# Fitting a minibinder to a bacterial glutathione S-transferase

This site on a bacterial glutathione S-transferase mixes aromatic rings with charged side chains and exposed backbone. A binder must cover the nonpolar patches while giving polar groups partners to replace the water they lose. All structures and binding outcomes here come from computer prediction, and none has been measured experimentally.

Target: MKLNLYATPGACSLSCHIVLEWIGAPYKITYISGSERKESAFRKINPSGAVPVLEADDWVLTQNIAILNFLADSFPDTKLHGDSSAKSRAEVNRALAFASSDLHPAFKPLFGTTAYLDDETSIEKTKTNARTQLRHLFEIVDASLAGKDWITGARSIADPLLYAIARWTKNKGVDVNISDLSNLNRFMTNMDSDAGVQKAMQNEGLEKFHRPDAE

Starting 73-residue binder: KSPEEKEELRKEAERKLRIFAAEIQFFGGNGEYEGVDSLALYEEVKDMPEFQEYAAKFIENNQDVIEQYVEDN

Co-folded model of the target and the binder:
Amino acid sequence: MKLNLYATPGACSLSCHIVLEWIGAPYKITYISGSERKESAFRKINPSGAVPVLEADDWVLTQNIAILNFLADSFPDTKLHGDSSAKSRAEVNRALAFASSDLHPAFKPLFGTTAYLDDETSIEKTKTNARTQLRHLFEIVDASLAGKDWITGARSIADPLLYAIARWTKNKGVDVNISDLSNLNRFMTNMDSDAGVQKAMQNEGLEKFHRPDAE
Amino acid sequence: KSPEEKEELRKEAERKLRIFAAEIQFFGGNGEYEGVDSLALYEEVKDMPEFQEYAAKFIENNQDVIEQYVEDN
């Protein structure tokens, strides 16, 4: 199967990039910038302008969660659905849905979606609300990680998506403090040390979540 | 494709990767930011020694992306 991933470095497409490294099958990566995602050429491939997009032979698949599930189903020996039981798949899909439907959208006011507002007070209130909501959501994730190395208890497609999104707390202007969430930070340290994660991060030019530098 | 055509495509691919490197180094590699002008940022930083070193490493780590671009175009 001939695989090509359309990705923007550091976007949620990193989750698919990590899974491809875990699978170890040959793949290609096509980097699309934030500005190129708005252009008609890319919008013919995905009308929403979003990444990730996966080409599998002549088939084009969009939506991050759909792509992650397709990769896990296509390479079952990598065991990225836990034990593949209905209950295990449900737990994996629940974690994926939380990341894509709760965590990811809560960041958007911090990434410039308030630009349509022209009142600085309203912009800052909206960002403050987003930070409060994100802190609450990360507290839920932290509690879910108690006593676990992986968000559902075993390595799955949910872990790279959580990692990719949680990294955004280090982005300039986000200002959501998660340094005291010990279970989440243990999870992020484990992901930083994973060989597949390190390879994907190196290719995308990204730094580990926990930098050892005195910055 | 002639060797000259391939070399032009390689240069084009490398330029695209240098523009990406600017966005990654200075925005932390999150393409979710609205209003980022990656080309304008690249033009601002392209001559900085720190950026040139980062971009060279980024290009070195992505030679397969460059070869794919040449093959596809």

Each variant is compared with its parent, the best design so far. Changes are always in the binder.

## Variant 1

Binder Asn30, in a loop, rests against target Phe111 and Trp168. What follows from changing asparagine 30 to isoleucine?

Prediction: Computed binding goes up, and this becomes the parent. Ile30 keeps both ring contacts, reaches target Asn171, and forms backbone hydrogen bonds with target Pro9 and Arg37. A hydrocarbon probably suits this aromatic patch better than an amide does.

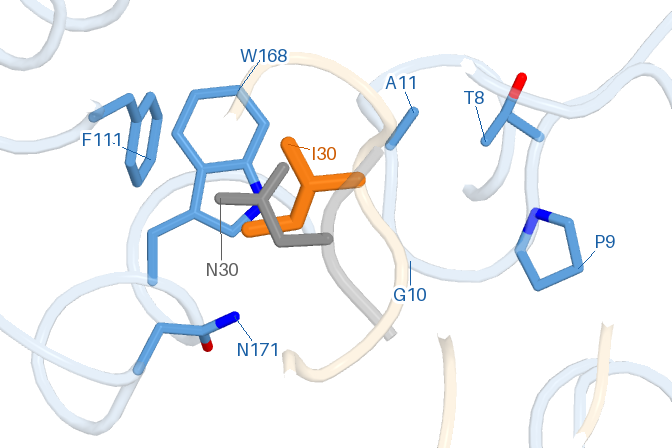
Asparagine 30 (gray) to isoleucine (orange), with target residues including Pro9, Phe111 and Trp168 in blue. The close-ups each come from a single predicted structure, whose polar contacts are dashed; a bond that most other predictions lack is treated as absent in the text.

## Variant 2

Phe20, in the binder's first helix, meets target Tyr31, Ile32 and Ser33. Binder loop residue Glu34 touches target Gly112 and bonds backbone to backbone with Phe111. What about phenylalanine 20 to isoleucine with glutamate 34 to aspartate?

Prediction: The predicted effect is positive, and both changes are kept. Ile20 trades target Ile32 for Pro9, while Asp34 preserves the old contacts. Binder Glu23 and Ser38 gain hydrogen bonds to target Gly34 and Ser35, respectively. The binder may settle closer, though neither change can be credited alone.

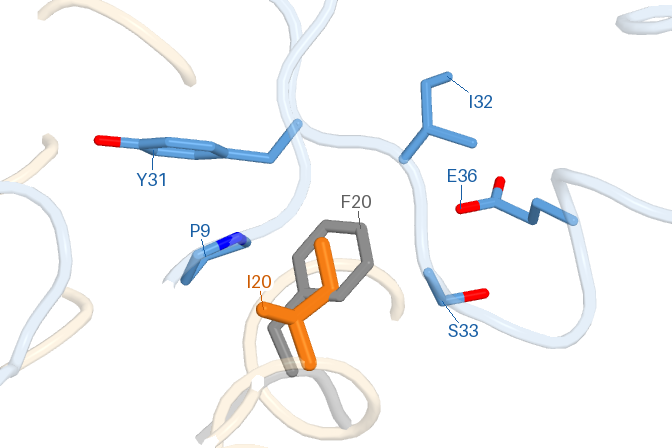
Phenylalanine 20 to isoleucine, beside target Pro9, Tyr31 and Ser33.

## Variant 3

Binder Ile19 grazes target Ser33, while the binder loop's Glu32 lies against target Phe111 and forms a salt bridge with Lys108. How do isoleucine 19 to serine and glutamate 32 to aspartate fare?

Prediction: Computed binding goes down. Ser19 has no lasting contact. Asp32 engages target Arg37, His104 and Lys108 but leaves Phe111, and binder Ile30 loses its aromatic partners. The added polar contacts apparently cannot replace that packing.

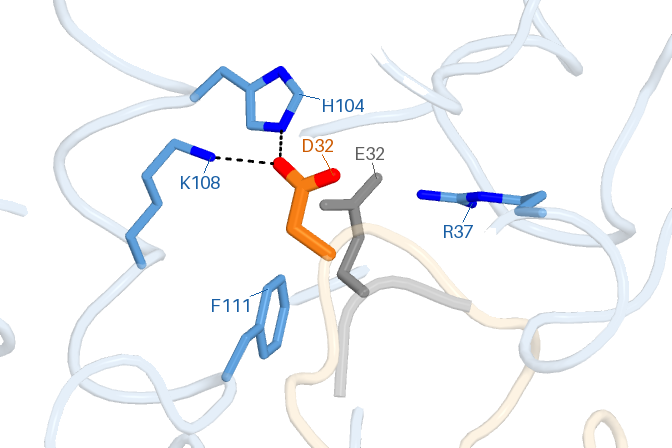
Glutamate 32 to aspartate, with target Arg37, His104, Lys108 and Phe111.

## Variant 4

Binder Glu23 touches target Ser33 and hydrogen-bonds to the Gly34 backbone. Phe58, in the binder's third helix, meets target Tyr31 and Glu204. What do glutamate 23 to asparagine and phenylalanine 58 to histidine do?

Prediction: The pair is predicted to destabilize the complex greatly. No reliable binding arrangement emerges, so contacts cannot explain the loss.

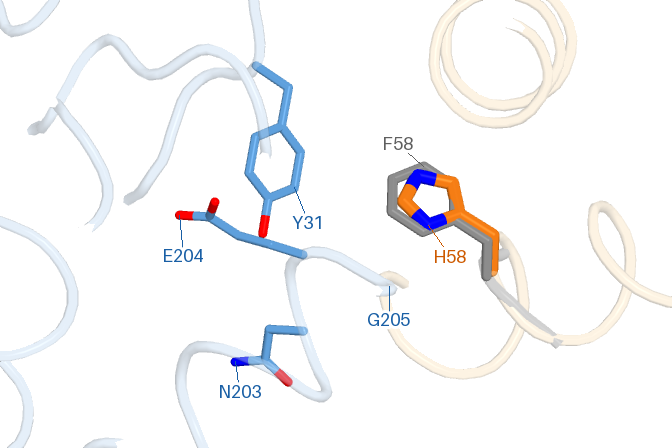
Phenylalanine 58 to histidine, overlaid on the parent's pose near target Tyr31 and Glu204.

## Variant 5

Binder Ile20 contacts target Pro9, Tyr31 and Ser33. Binder Tyr33 leans on target Phe111 and hydrogen-bonds to Asn171 and the Lys172 backbone. What about isoleucine 20 to leucine with tyrosine 33 to phenylalanine?

Prediction: This is computed to be unfavorable. Leu20 keeps the same partners, but Phe33 loses the hydrogen bonds and only brushes target Phe111. The missing hydroxyl is a plausible cause, though it is not tested alone.

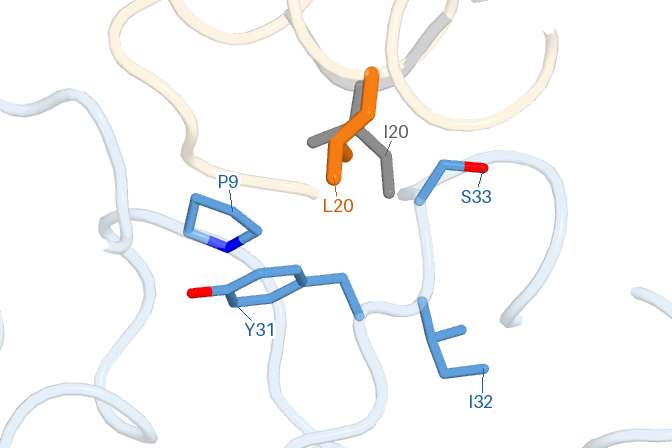
Isoleucine 20 to leucine, against target Pro9, Tyr31 and Ser33.

## Variant 6

Binder Ile30 engages target Pro9, Phe111 and Trp168, while binder Asp37 skims target Ser35. What comes of isoleucine 30 to tyrosine with aspartate 37 to valine?

Prediction: The predicted effect is negative. Tyr30 still reaches the rings, and Val37 makes no consistent contact. Backbone bonds to target Pro9 and Phe111 disappear, suggesting that the bulkier ring may displace the loop.

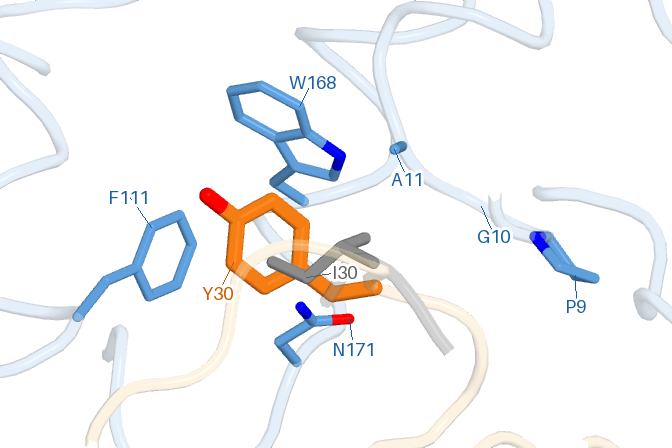
Isoleucine 30 to tyrosine, near target Phe111, Trp168 and Asn171.

## Variant 7

Binder loop residue Gly35 hardly reaches target Lys38. How does glycine 35 to glutamine fare?

Prediction: Computed binding is essentially unchanged, and the parent stays. Gln35 only grazes target Gly112 and Ala115, so there seems to be room here but little to grip.

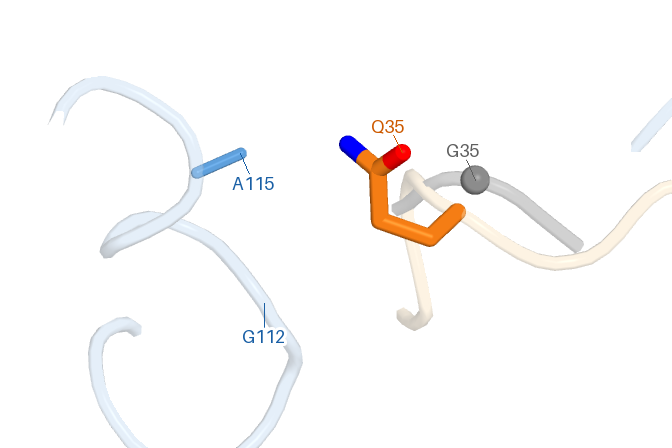
Glycine 35 to glutamine, beside target Gly112 and Ala115.

## Variant 8

Binder Gly29 lightly touches target Pro9, Gly10 and Ala11, while binder Asp34 holds the target's Phe111 backbone and meets Gly112. What about glycine 29 to serine with aspartate 34 to isoleucine?

Prediction: Computed binding drops sharply. Ser29 hydrogen-bonds to target Arg167 and Asn171, but Ile34 disengages. Binder Ile30 also loses its ring contacts and Glu32 its salt bridge, so the whole loop has probably shifted.

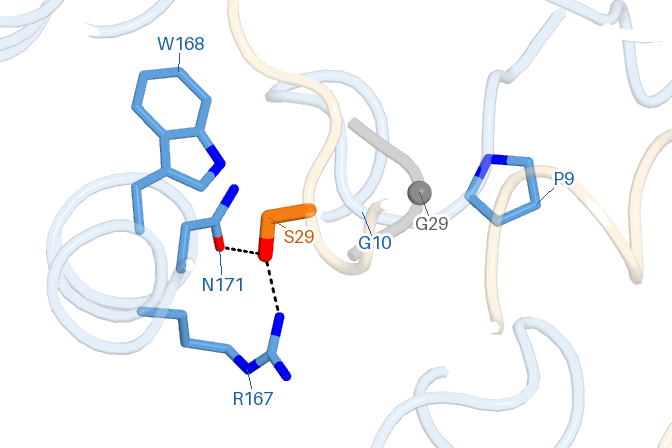
Glycine 29 to serine, near target Pro9, Arg167 and Asn171.

## Variant 9

Binder Glu23 hydrogen-bonds to the target's Gly34 backbone, and binder Gln68 to target Lys28. What follows from glutamate 23 to leucine with glutamine 68 to methionine?

Prediction: The pair is computed to be highly unfavorable, and the binder cannot be placed with confidence. Losing those side-chain hydrogen bonds may be responsible.

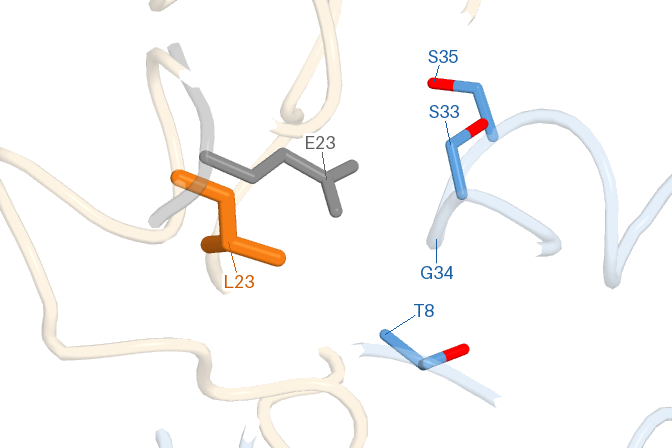
Glutamate 23 to leucine, with target Ser33, Gly34 and Ser35.

## Variant 10

Binder loop residue Val36 brushes target Ser35 and Lys38. What does valine 36 to glutamate do?

Prediction: It is predicted to destabilize the complex. The glutamate only skims target Lys38, forming no salt bridge. These faint contacts do not explain the loss.

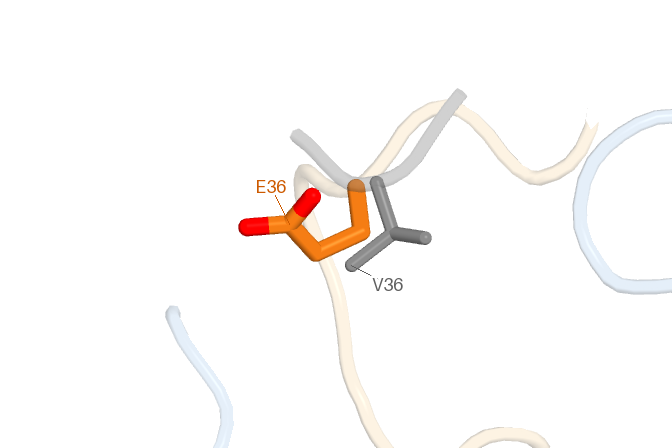
Valine 36 to glutamate, with no target residue close enough to draw.

## Variant 11

Phe27, in the binder's first helix, just reaches target Asn171. What about phenylalanine 27 to leucine?

Prediction: The change is predicted to stabilize the complex and is carried forward. The Leu27 backbone hydrogen-bonds to target Asn171, although binder Tyr33 loses its bond to target Lys172. The smaller side chain may let the backbone approach more closely.

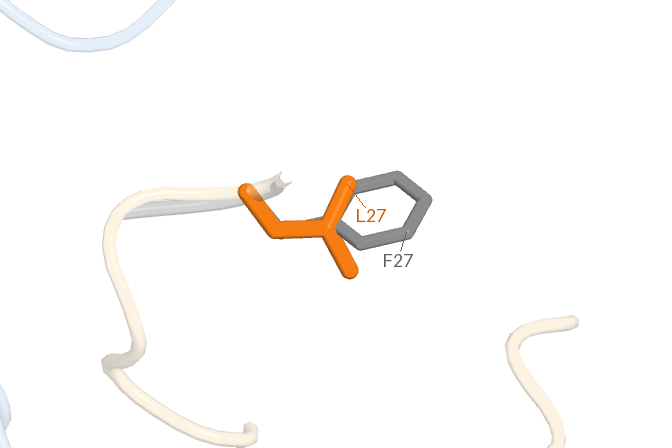
Phenylalanine 27 to leucine, with no target residue drawn.

## Variant 12

In the new parent, Val36 still grazes target Ser35 and Lys38. How does valine 36 to glutamate fare here?

Prediction: Computed binding again goes down, with only a glancing contact to target Lys38. The contacts offer no explanation, though valine might help shape the binder's loop.

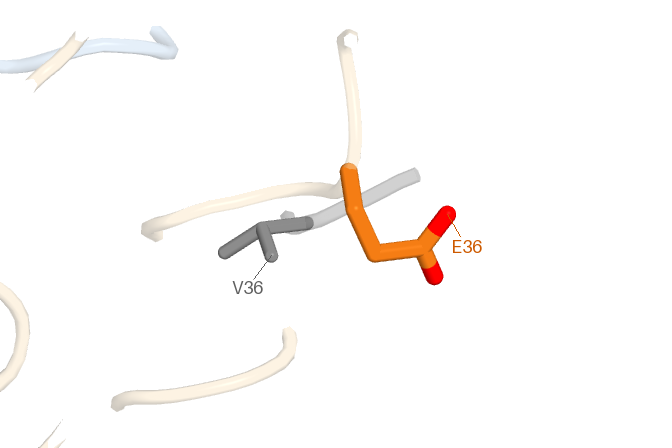
Valine 36 to glutamate, shown without target residues.

## Variant 13

Binder Glu32 engages target His104, Lys108 and Phe111. Asp72, ending the binder's third helix, skims target Lys28. What about glutamate 32 to methionine with aspartate 72 to proline?

Prediction: The predicted effect is strongly negative. Met32 keeps only target Phe111, Pro72 has no stable contact, and binder Ile30 loses its backbone bonds. Removing the carboxylate's salt bridge and hydrogen bond probably matters, though proline could also fray the helix.

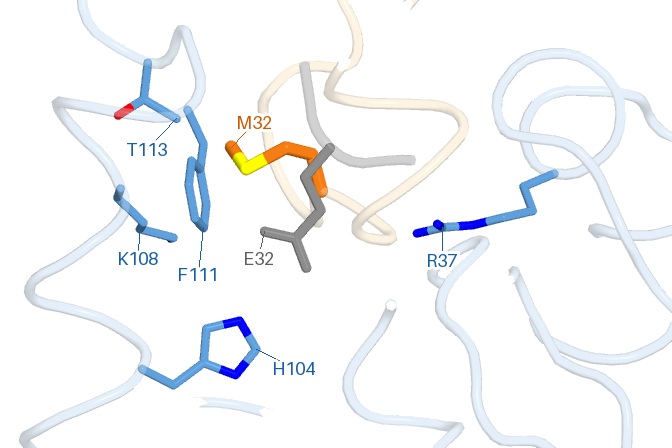
Glutamate 32 to methionine, among target His104, Lys108 and Phe111.

## Variant 14

Binder Phe58 sits against target Tyr31 and Glu204. What does phenylalanine 58 to histidine do alone?

Prediction: Computed binding falls steeply. His58 merely brushes target Asn203, Glu204 and Gly205, and binder Asn62 loses its hydrogen bond to target Tyr31. The smaller, more polar ring seems unable to fill this spot, which could also account for variant 4.

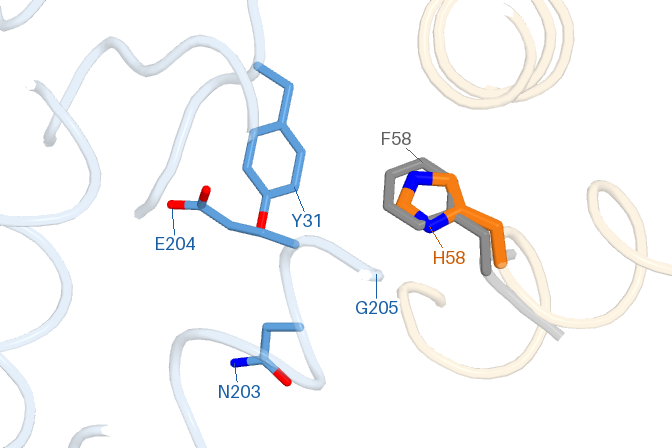
Phenylalanine 58 to histidine, near target Tyr31, Asn203 and Glu204.

## Variant 15

Binder Tyr33 contacts target Phe111 and hydrogen-bonds to Asn171, while binder Val36 skims target Ser35 and Lys38. What comes of tyrosine 33 to isoleucine with valine 36 to glutamate?

Prediction: This is computed to be very unfavorable. Ile33 keeps target Phe111 but loses Asn171, the glutamate stays peripheral, and binder Ile30 loses its backbone bonds. The drop exceeds that in variant 12, suggesting that tyrosine helps anchor the loop.

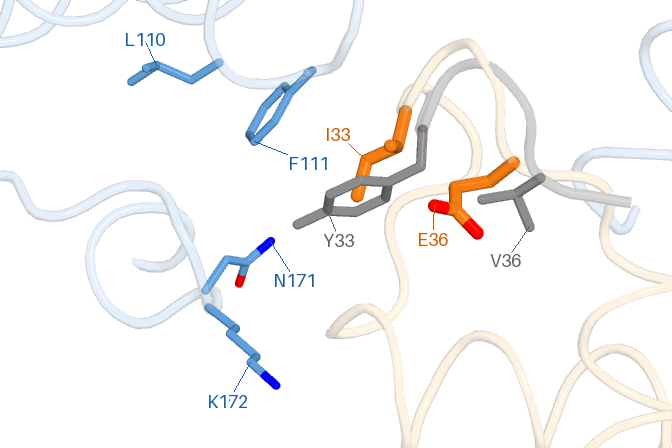
Tyrosine 33 to isoleucine and valine 36 to glutamate, with target Phe111 and Asn171.

## Variant 16

Binder Ile19 has no persistent target contact, and binder Val36 grazes target Ser35 and Lys38. What about isoleucine 19 to valine with valine 36 to glutamate?

Prediction: The predicted effect is negative. Val19 just reaches target Ser33, and binder Ser38 loses a hydrogen bond to target Ser35. Given variant 12, the glutamate could account for the decline.

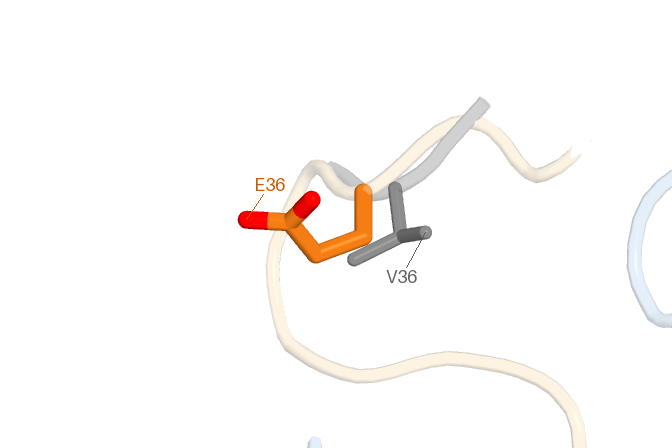
Valine 36 to glutamate, with no target residue in view.

## What the target wants

The best design is variant 11, whose computed binding is far above that of the start. It carries phenylalanine 20 to isoleucine, phenylalanine 27 to leucine, asparagine 30 to isoleucine and glutamate 34 to aspartate.

Final binder: KSPEEKEELRKEAERKLRIIAAEIQFLGGIGEYDGVDSLALYEEVKDMPEFQEYAAKFIENNQDVIEQYVEDN

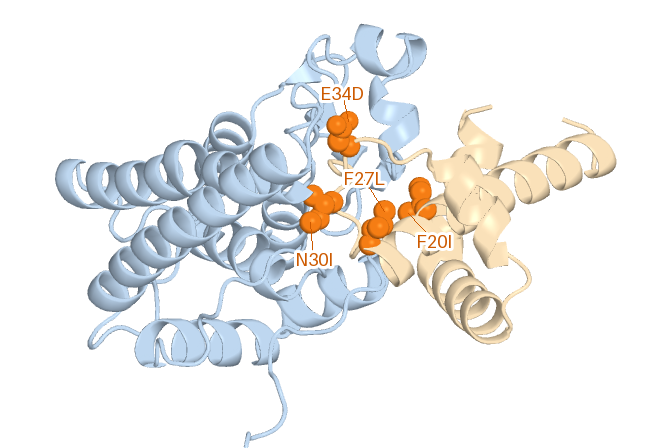
The final complex, with the target pale blue, the binder pale orange and the changed side chains as orange spheres.

In the binder's loop, the predictions favor a compact hydrophobe, Ile30, against target Phe111 and Trp168. They also favor side chains that combine packing on that phenylalanine with polar bonds: binder Glu32 reaches target His104 and Lys108, and binder Tyr33 reaches target Asn171. Backbone hydrogen bonds from binder positions 30 and 34 appear to fasten the loop.

In the binder's helices, the predictions favor leucine over phenylalanine at 27 and a nonpolar ring at 58, against target Tyr31. Binder Ile20 and the hydrogen-bonding Glu23 also look useful, though their support comes only from paired changes.

The predictions disfavor glutamate at binder position 36 and histidine at 58. Paired changes also argue against a bulky ring at 30, a shorter or uncharged side chain at 32, loss of the hydroxyl at 33, and new polar contacts gained at the expense of covering the target's aromatic patch.